Q: What is the target?

A: It is a DUF1798 family protein from Bacillaceae. Its site combines helical surface with neighbouring loops, and it faces a 75-residue helical minibinder. All structures here are computed, so every effect on binding is a prediction rather than a measurement.

Q: Here is the target sequence: MTENHQLMEYTTKLLEAVEYALDTFYKVKESGVDKDFYEIVRPFANQIKELNDKWKEMATEWVQKSKPDYLNKIQINTAADHIEIISIQAFFTQTSKKRFLDSAKSVKYILQTLLDALKNETK

And here is the starting binder, our first template: SIKEETQRKIRKVIEAALMSFHRAEQKVKKNERMIAAGIGPGEAAVSREINEKKFATAAKTYDKAQELLRKVDAL

Computed backbone of the complex, before any changes:
């Protein structure tokens, strides 16, 4: 797999993870019941952390090489930080709806922007 | 109400404990990788012990806070 193909794959997987986190957030708010930390939250957060760290490294390198006008290293770092927090916060009822949704929207925008840029490069 | 305020405070403790647990666990994993790679293994082993204690403390805080929340919810 080329480096850009691998980055596309990881970006897609993180988008899927954010969508799963969003779906879970709504279900947890509706039920009023936190998800089990040891059985559900911890395994998910650890899986996402591993994926996210590799994505951050690859995305940072791509931005440094491609130097796009619309995406910078700070945005990549911010997205990575939000992804890590989202992967835990989605699972408990006390999480602020506004704060969580704003973070998820920001992350999705950055991930989709990168994914679109990578797809255009392969045309 | 006092009950609602108490519940809110306990949930903040739970949130902080979950983040602390996660961060300590990630540091333990990094320490283990450095030991396995032979990169500063003595220093990494000392750091691992410290982070394992932080991990255990965060887990204990989480479990106790959850138990307390259940008791407050029943009031």
């Amino acid at each position: 797999m080329t480096e850009n193909h691998q980055l596309m794959e990881y970006t897609t997987k993180l988008l899927e993870a954010v969508e799963y986190a969003l779906d879970t957030f709504y279900k947890v708010k509706e039920s009023g019941v936190d998800k089990d930390f040891y059985e559900i939250v911890r395994p998910f957060a650890n899986q996402i952390k591993e994926l996210n760290d590799k994505w951050k490294e690859m995305a940072t390198e791509w931005v440094q090489k491609s130097k796009p006008d619309y995406l910078n290293k700070i945005q990549i770092n911010t997205a990575a930080d939000h992804i890590e927090i989202i992967s835990i916060q989605a699972f408990f009822t006390q999480t602020s709806k506004k704060r969580f949704l704003d973070s998820a929207k920001s992350v999705k925008y950055i991930l989709q922007t990168l994914l679109d840029a990578l797809k255009n490069e392969t045309k | 109400s006092i009950k609602e305020e108490t519940q809110r405070k306990i949930r903040k403790v739970i949130e902080a404990a979950l983040m602390s647990f996660h961060r300590a666990e990630q540091k333990v994993k990094k320490n283990e990788r450095m030991i396995a790679a032979g990169i500063g293994p003595g220093e990494a082993a000392v750091s691992r012990e410290i982070n394992e204690k932080k991990f255990a403390t965060a887990a204990k805080t989480y479990d106790k806070a959850q138990e307390l929340l259940r008791k407050v919810d029943a009031l």

What happens when binder Arg11 changes to Ala?

A: Arg11, in the first helix, rests against Gln94 in a target loop. The modelled interface deteriorates sharply, leaving no reliable binding pose. A long or positively charged side chain probably matters here.

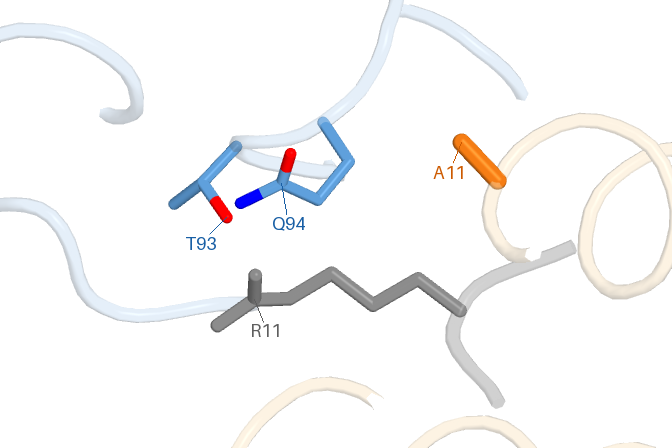
Arg11 to Ala beside target Thr93 and Gln94, with the old side chain gray, the new one orange and target residues blue. Here and below, any dashes link polar atoms that lie close in one sampled model; the text follows the consensus of the predictions, so the two can differ.

Q: What about Arg11 to Val, Phe21 to Tyr and Gln26 to Ile?

A: Arg11 touches target Gln94, and Phe21 lies against target Phe37, Tyr38 and Arg42. Gln26 hydrogen-bonds to target Asn46 and touches Lys49. This mutant is expected to reduce affinity greatly, and its placement is uncertain. Losing Arg11 might suffice to explain that.

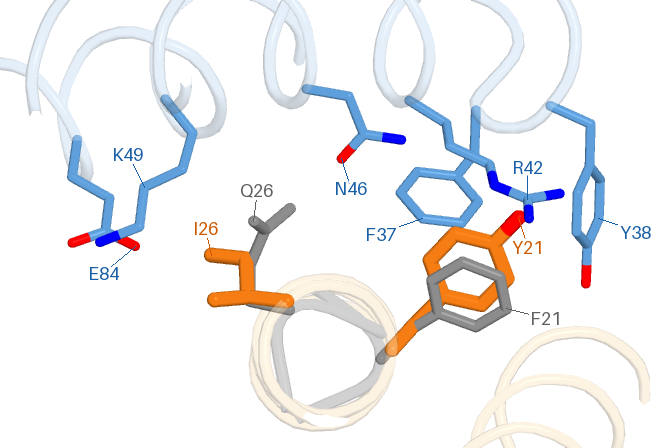
Phe21 to Tyr and Gln26 to Ile, overlaid on the template's pose, near target Phe37, Tyr38, Arg42 and Asn46.

Q: And His22 to Phe, Glu25 to Asp and Asp63 to Phe?

A: His22 sits among target Ala45, Glu84 and Ile88, hydrogen-bonding to Glu84. Glu25 forms a salt bridge with target Arg42 and a hydrogen bond with Asn46, while Asp63 grazes target Tyr38. The modelled interface deteriorates severely, with no dependable pose. Possible causes are that Phe cannot replace the histidine's hydrogen bond and that Asp has less reach than Glu.

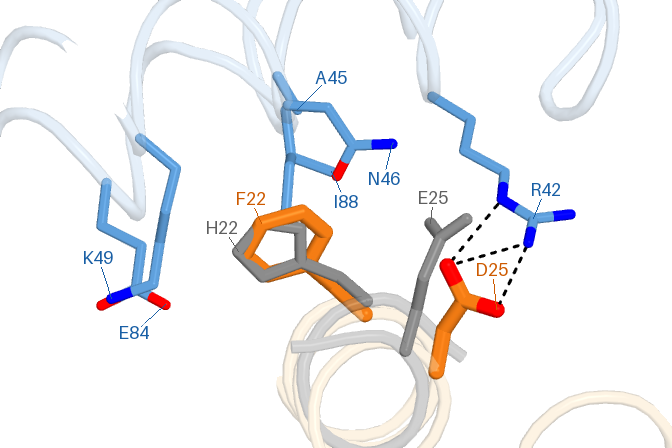
His22 to Phe and Glu25 to Asp among target Arg42, Asn46, Glu84 and Ile88.

Q: How do Arg11 to Ser, Phe55 to Tyr and Tyr62 to Met fare?

A: Arg11 meets target Gln94. On the binder's second helix, Phe55 brushes target Arg42, and Tyr62 leans on target Phe37 and Tyr38. Much reduced affinity is expected, and no clear pose emerges. Removing the ring at 62 may compound the loss of Arg11.

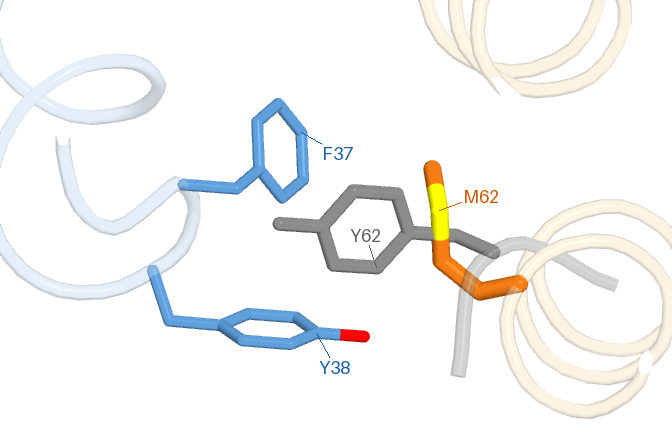
Tyr62 to Met, overlaid on the template's pose, beside target Phe37 and Tyr38.

Q: What follows from Arg8 to Gln, Glu15 to Lys and Tyr62 to Glu?

A: Arg8 has no lasting contact, Glu15 hydrogen-bonds to target Gln89 and touches Phe92, and Tyr62 meets target Phe37 and Tyr38. The modelled interface deteriorates so far that the binder cannot be placed reliably. A charged Glu may suit those two rings poorly, though its effect is not isolated.

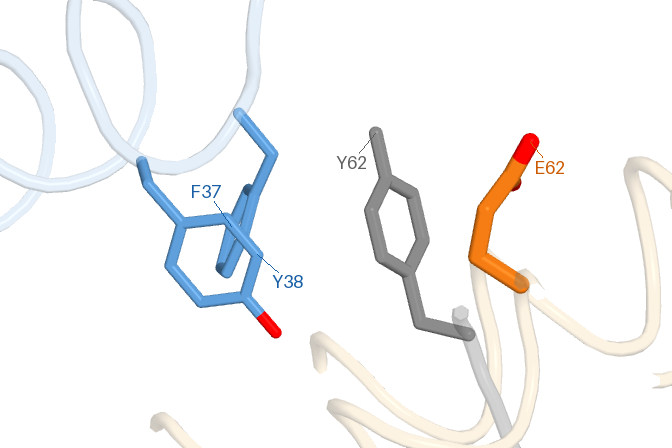
Tyr62 to Glu, overlaid on the template's pose, beside target Phe37 and Tyr38.

Q: What about Glu15 to Leu, Phe21 to Leu and Arg23 to Phe?

A: Glu15 contacts target Gln89 and Phe92, Phe21 contacts target Phe37, Tyr38 and Arg42, and Arg23 has no regular partner. The modelled interface improves, and this mutant becomes the template. Leu15 now lies against target Gln94, Leu21 keeps only target Phe37, and Phe23 reaches target Glu84, while binder His22 loses target Ala45. Added nonpolar packing may outweigh the losses, but no single substitution can take the credit.

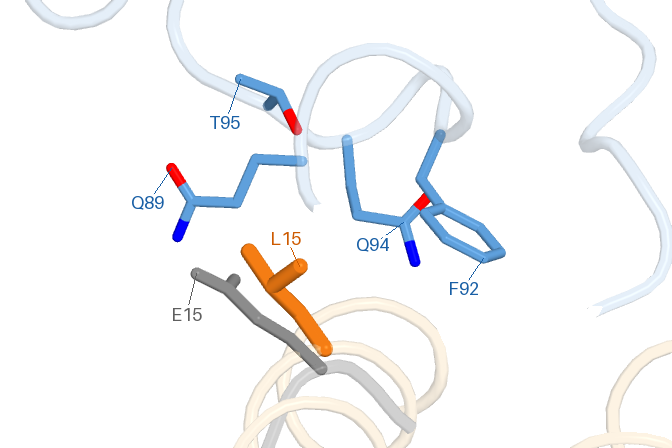
Glu15 to Leu near target Gln89, Phe92, Gln94 and Thr95.

Q: From there, what do Leu21 to Ala, Phe23 to Tyr and Phe55 to Ile do?

A: Leu21 and Phe23 touch target Phe37 and Glu84 respectively, and Phe55 skims target Arg42. The combination is expected to reduce affinity steeply and gives no trustworthy pose. Ala may be too short to cover Phe37, although the other substitutions could contribute.

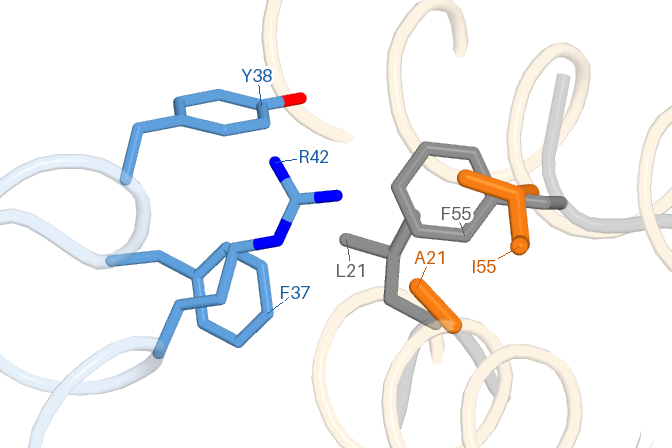
Phe55 to Ile and Leu21 to Ala, overlaid on the template's pose, near target Phe37, Tyr38 and Arg42.

Q: And Lys29 to Gly alone?

A: Lys29 only grazes target Asn46. The modelled interface deteriorates, and Gly makes no stable contact. So faint a contact explains little; glycine may loosen the helix in this template.

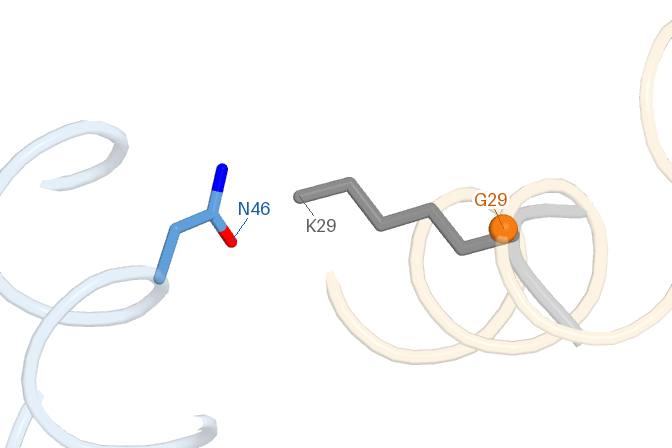
Lys29 to Gly beside target Asn46.

Q: What about Arg11 to His, His22 to Leu and Glu25 to Trp?

A: Arg11 touches target Gln94, His22 engages target Glu84 and Ile88, and Glu25 pairs with target Arg42 and Asn46. Here the modelled interface deteriorates heavily, with no settled pose. Giving up the salt bridge, hydrogen bonds and Arg11 together is a plausible cause.

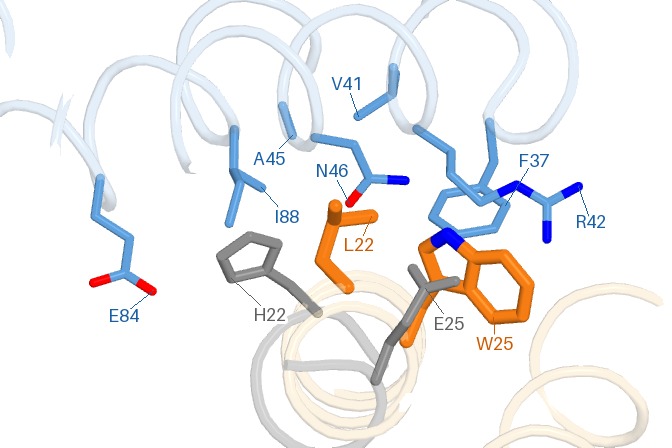
His22 to Leu and Glu25 to Trp among target Arg42, Asn46, Glu84 and Ile88.

Q: What does Leu18 to Ala do?

A: Leu18 sits against target Phe37 and Phe92. The substitution is expected to enhance affinity greatly, making this mutant the template. Ala18 still touches both rings, and binder Lys12, Ile14 and His22 gain contacts with target Gln94, Phe92 and Ala45 respectively. Binder Glu25 loses its hydrogen bond to target Asn46. The smaller side chain probably lets the helix settle closer, so that its neighbours reach the surface.

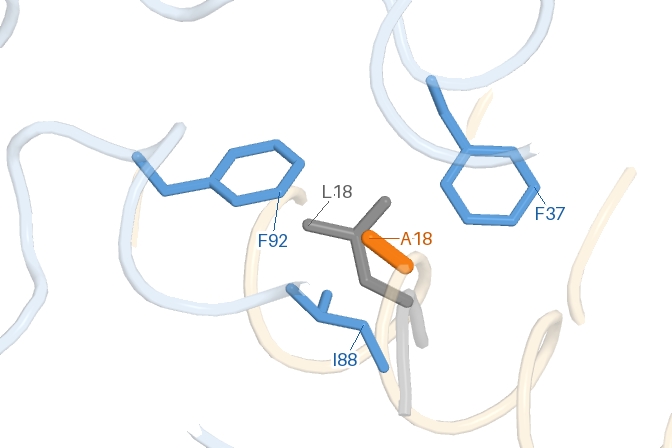
Leu18 to Ala beside target Phe37, Ile88 and Phe92.

Q: How about Arg11 to Lys, Glu25 to Pro and Phe55 to Met?

A: Arg11 meets target Gln94, and Glu25 bridges to target Arg42, which Phe55 brushes. The modelled interface deteriorates sharply and the pose shifts. Lys11 keeps Gln94 and hydrogen-bonds to the backbone of target Gly32, but Pro25 and Met55 hold no contacts, and binder Gln26 loses its bond to target Asn46. Proline removes the salt bridge and likely distorts the helix too.

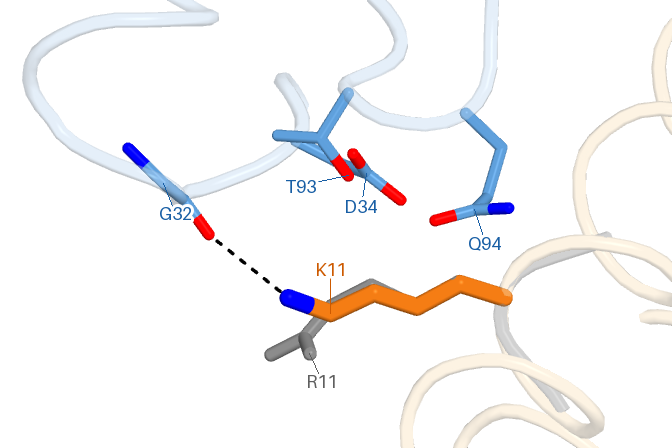
Arg11 to Lys near target Gly32, Asp34, Thr93 and Gln94.

Q: And Leu21 to Met?

A: Leu21 touches target Phe37. Predicted affinity is about the same, so the template stays. Met reaches both target Phe37 and Tyr38, and binder Asp63 gains a hydrogen bond to Tyr38. The extra contacts bring no clear benefit, suggesting that either hydrophobic side chain is adequate.

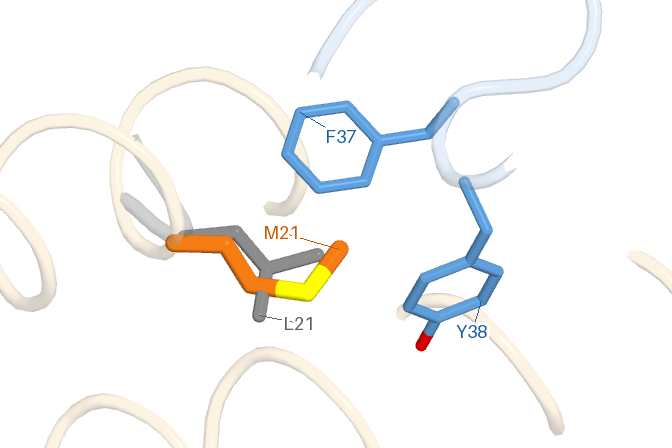
Leu21 to Met beside target Phe37 and Tyr38.

Q: What comes of Ala18 to Val, His22 to Met and Glu25 to Leu?

A: Ala18 touches target Phe37 and Phe92, His22 bonds to target Glu84 beside Ala45 and Ile88, and Glu25 pairs with target Arg42. This mutant is expected to reduce affinity substantially. Val18 keeps both rings, Met22 touches target Phe37, Arg42, Ala45 and Ile88, and Leu25 rests on target Arg42. Nonpolar packing may fail to replace the hydrogen bond and salt bridge, and Val may bring back crowding.

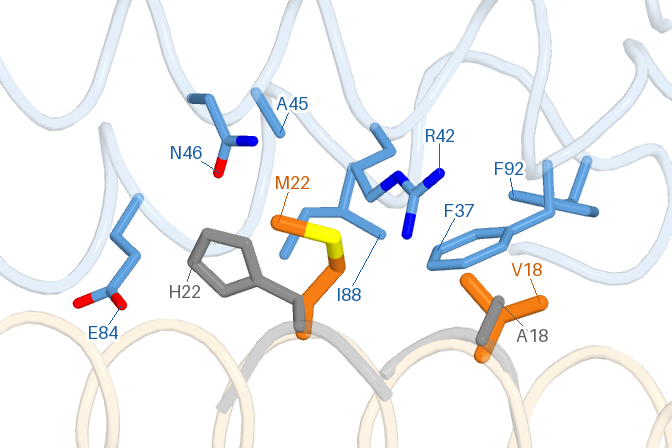
His22 to Met and Ala18 to Val among target Phe37, Arg42, Glu84, Ile88 and Phe92.

Q: What about Arg11 to Lys by itself?

A: Arg11 lies against target Gln94. The modelled interface holds roughly steady, and the template is kept. Lys preserves that contact and bonds to the backbone of target Gly32. Either long, positive side chain seems to serve, which points to Pro25 or Met55 as the problem in the earlier Lys11 mutant.

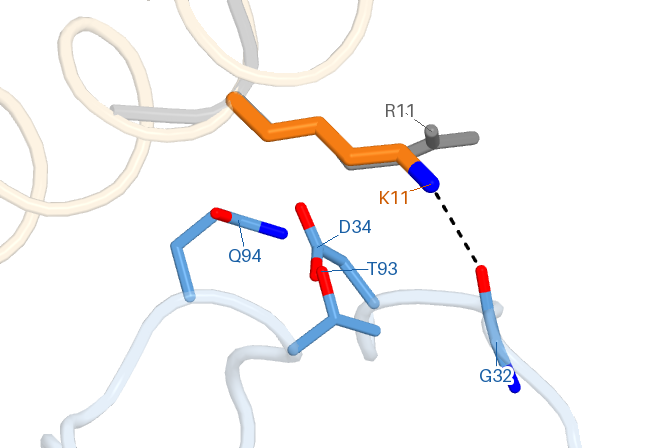
Arg11 to Lys with target Gly32, Asp34, Thr93 and Gln94.

Q: And Ile14 to Met, Ala18 to Ser and Lys29 to Gly?

A: Ile14 touches target Phe92, Ala18 touches target Phe37 and Phe92, and Lys29 skims target Asn46. Little change in affinity is expected, so the template stands. Met14 only grazes Phe92, while Ser18 keeps both rings, probably because it too is small. Binder Arg11 gains contact with target Asp34, and binder Gln66 hydrogen-bonds to target Asp36. These gains might offset the cost of Gly29.

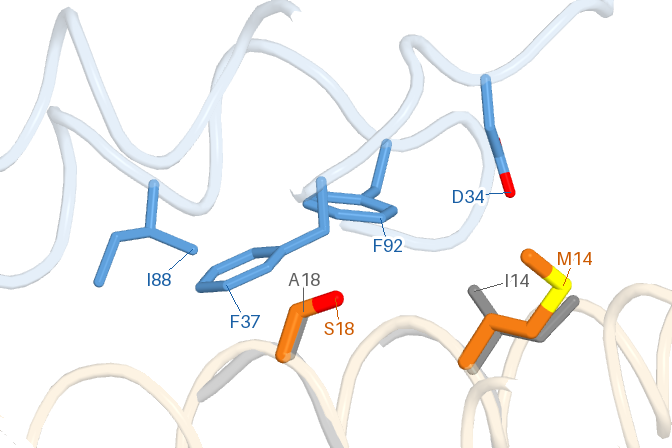
Ala18 to Ser and Ile14 to Met near target Asp34, Phe37, Ile88 and Phe92.

Q: How do Arg11 to Lys, Lys12 to Gly and Ser20 to Ala fare?

A: Arg11 and Lys12 both touch target Gln94, and Ser20 has no consistent partner. The modelled interface is essentially as good as before, and the template remains. Lys11 again contacts target Gly32 and Gln94, Gly12 hardly reaches Gln94, and Ala20 finds no partner. The Lys12 contact appears dispensable in this combination.

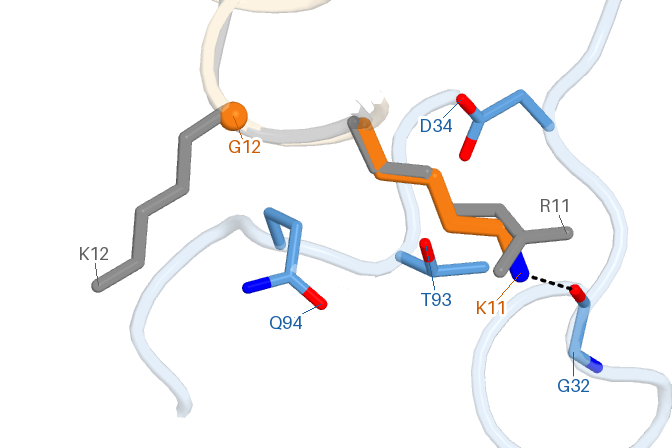
Arg11 to Lys and Lys12 to Gly near target Gly32, Asp34, Thr93 and Gln94.

Q: Which design comes out best overall?

A: It carries Glu15 to Leu, Leu18 to Ala, Phe21 to Leu and Arg23 to Phe. Its interface is confidently modelled and greatly improved over the start. Its sequence is: SIKEETQRKIRKVILAAAMSLHFAEQKVKKNERMIAAGIGPGEAAVSREINEKKFATAAKTYDKAQELLRKVDAL

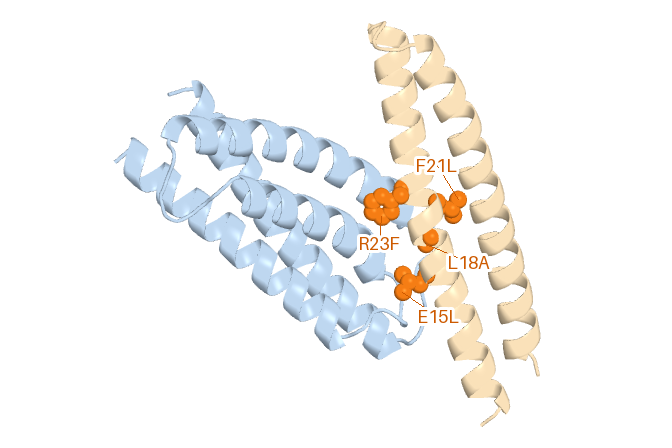
The final complex, with the target pale blue, the binder pale orange and side chains that differ from the start as orange spheres.

Q: So what does this target want from a binder?

A: The predictions most clearly favor a small residue at binder position 18, facing target Phe37 and Phe92, and Arg or Lys at 11, beside target Gln94. Leu or Met at 21 covers target Phe37.

Other preferences rest on combined substitutions. They favor binder His22 bonded to target Glu84, Glu25 paired with target Arg42, and Tyr62 against target Phe37 and Tyr38. In the best design, Leu15 adds packing against target Phe92 and Gln94, and Phe23 against target Glu84.

The predictions argue against Ala at binder position 11 and a residue as bulky as Leu at 18. Less directly, they discourage nonpolar replacements at 22 and 25, loss of the ring at 62, and proline within the first helix, while the effect of glycine there depends on context.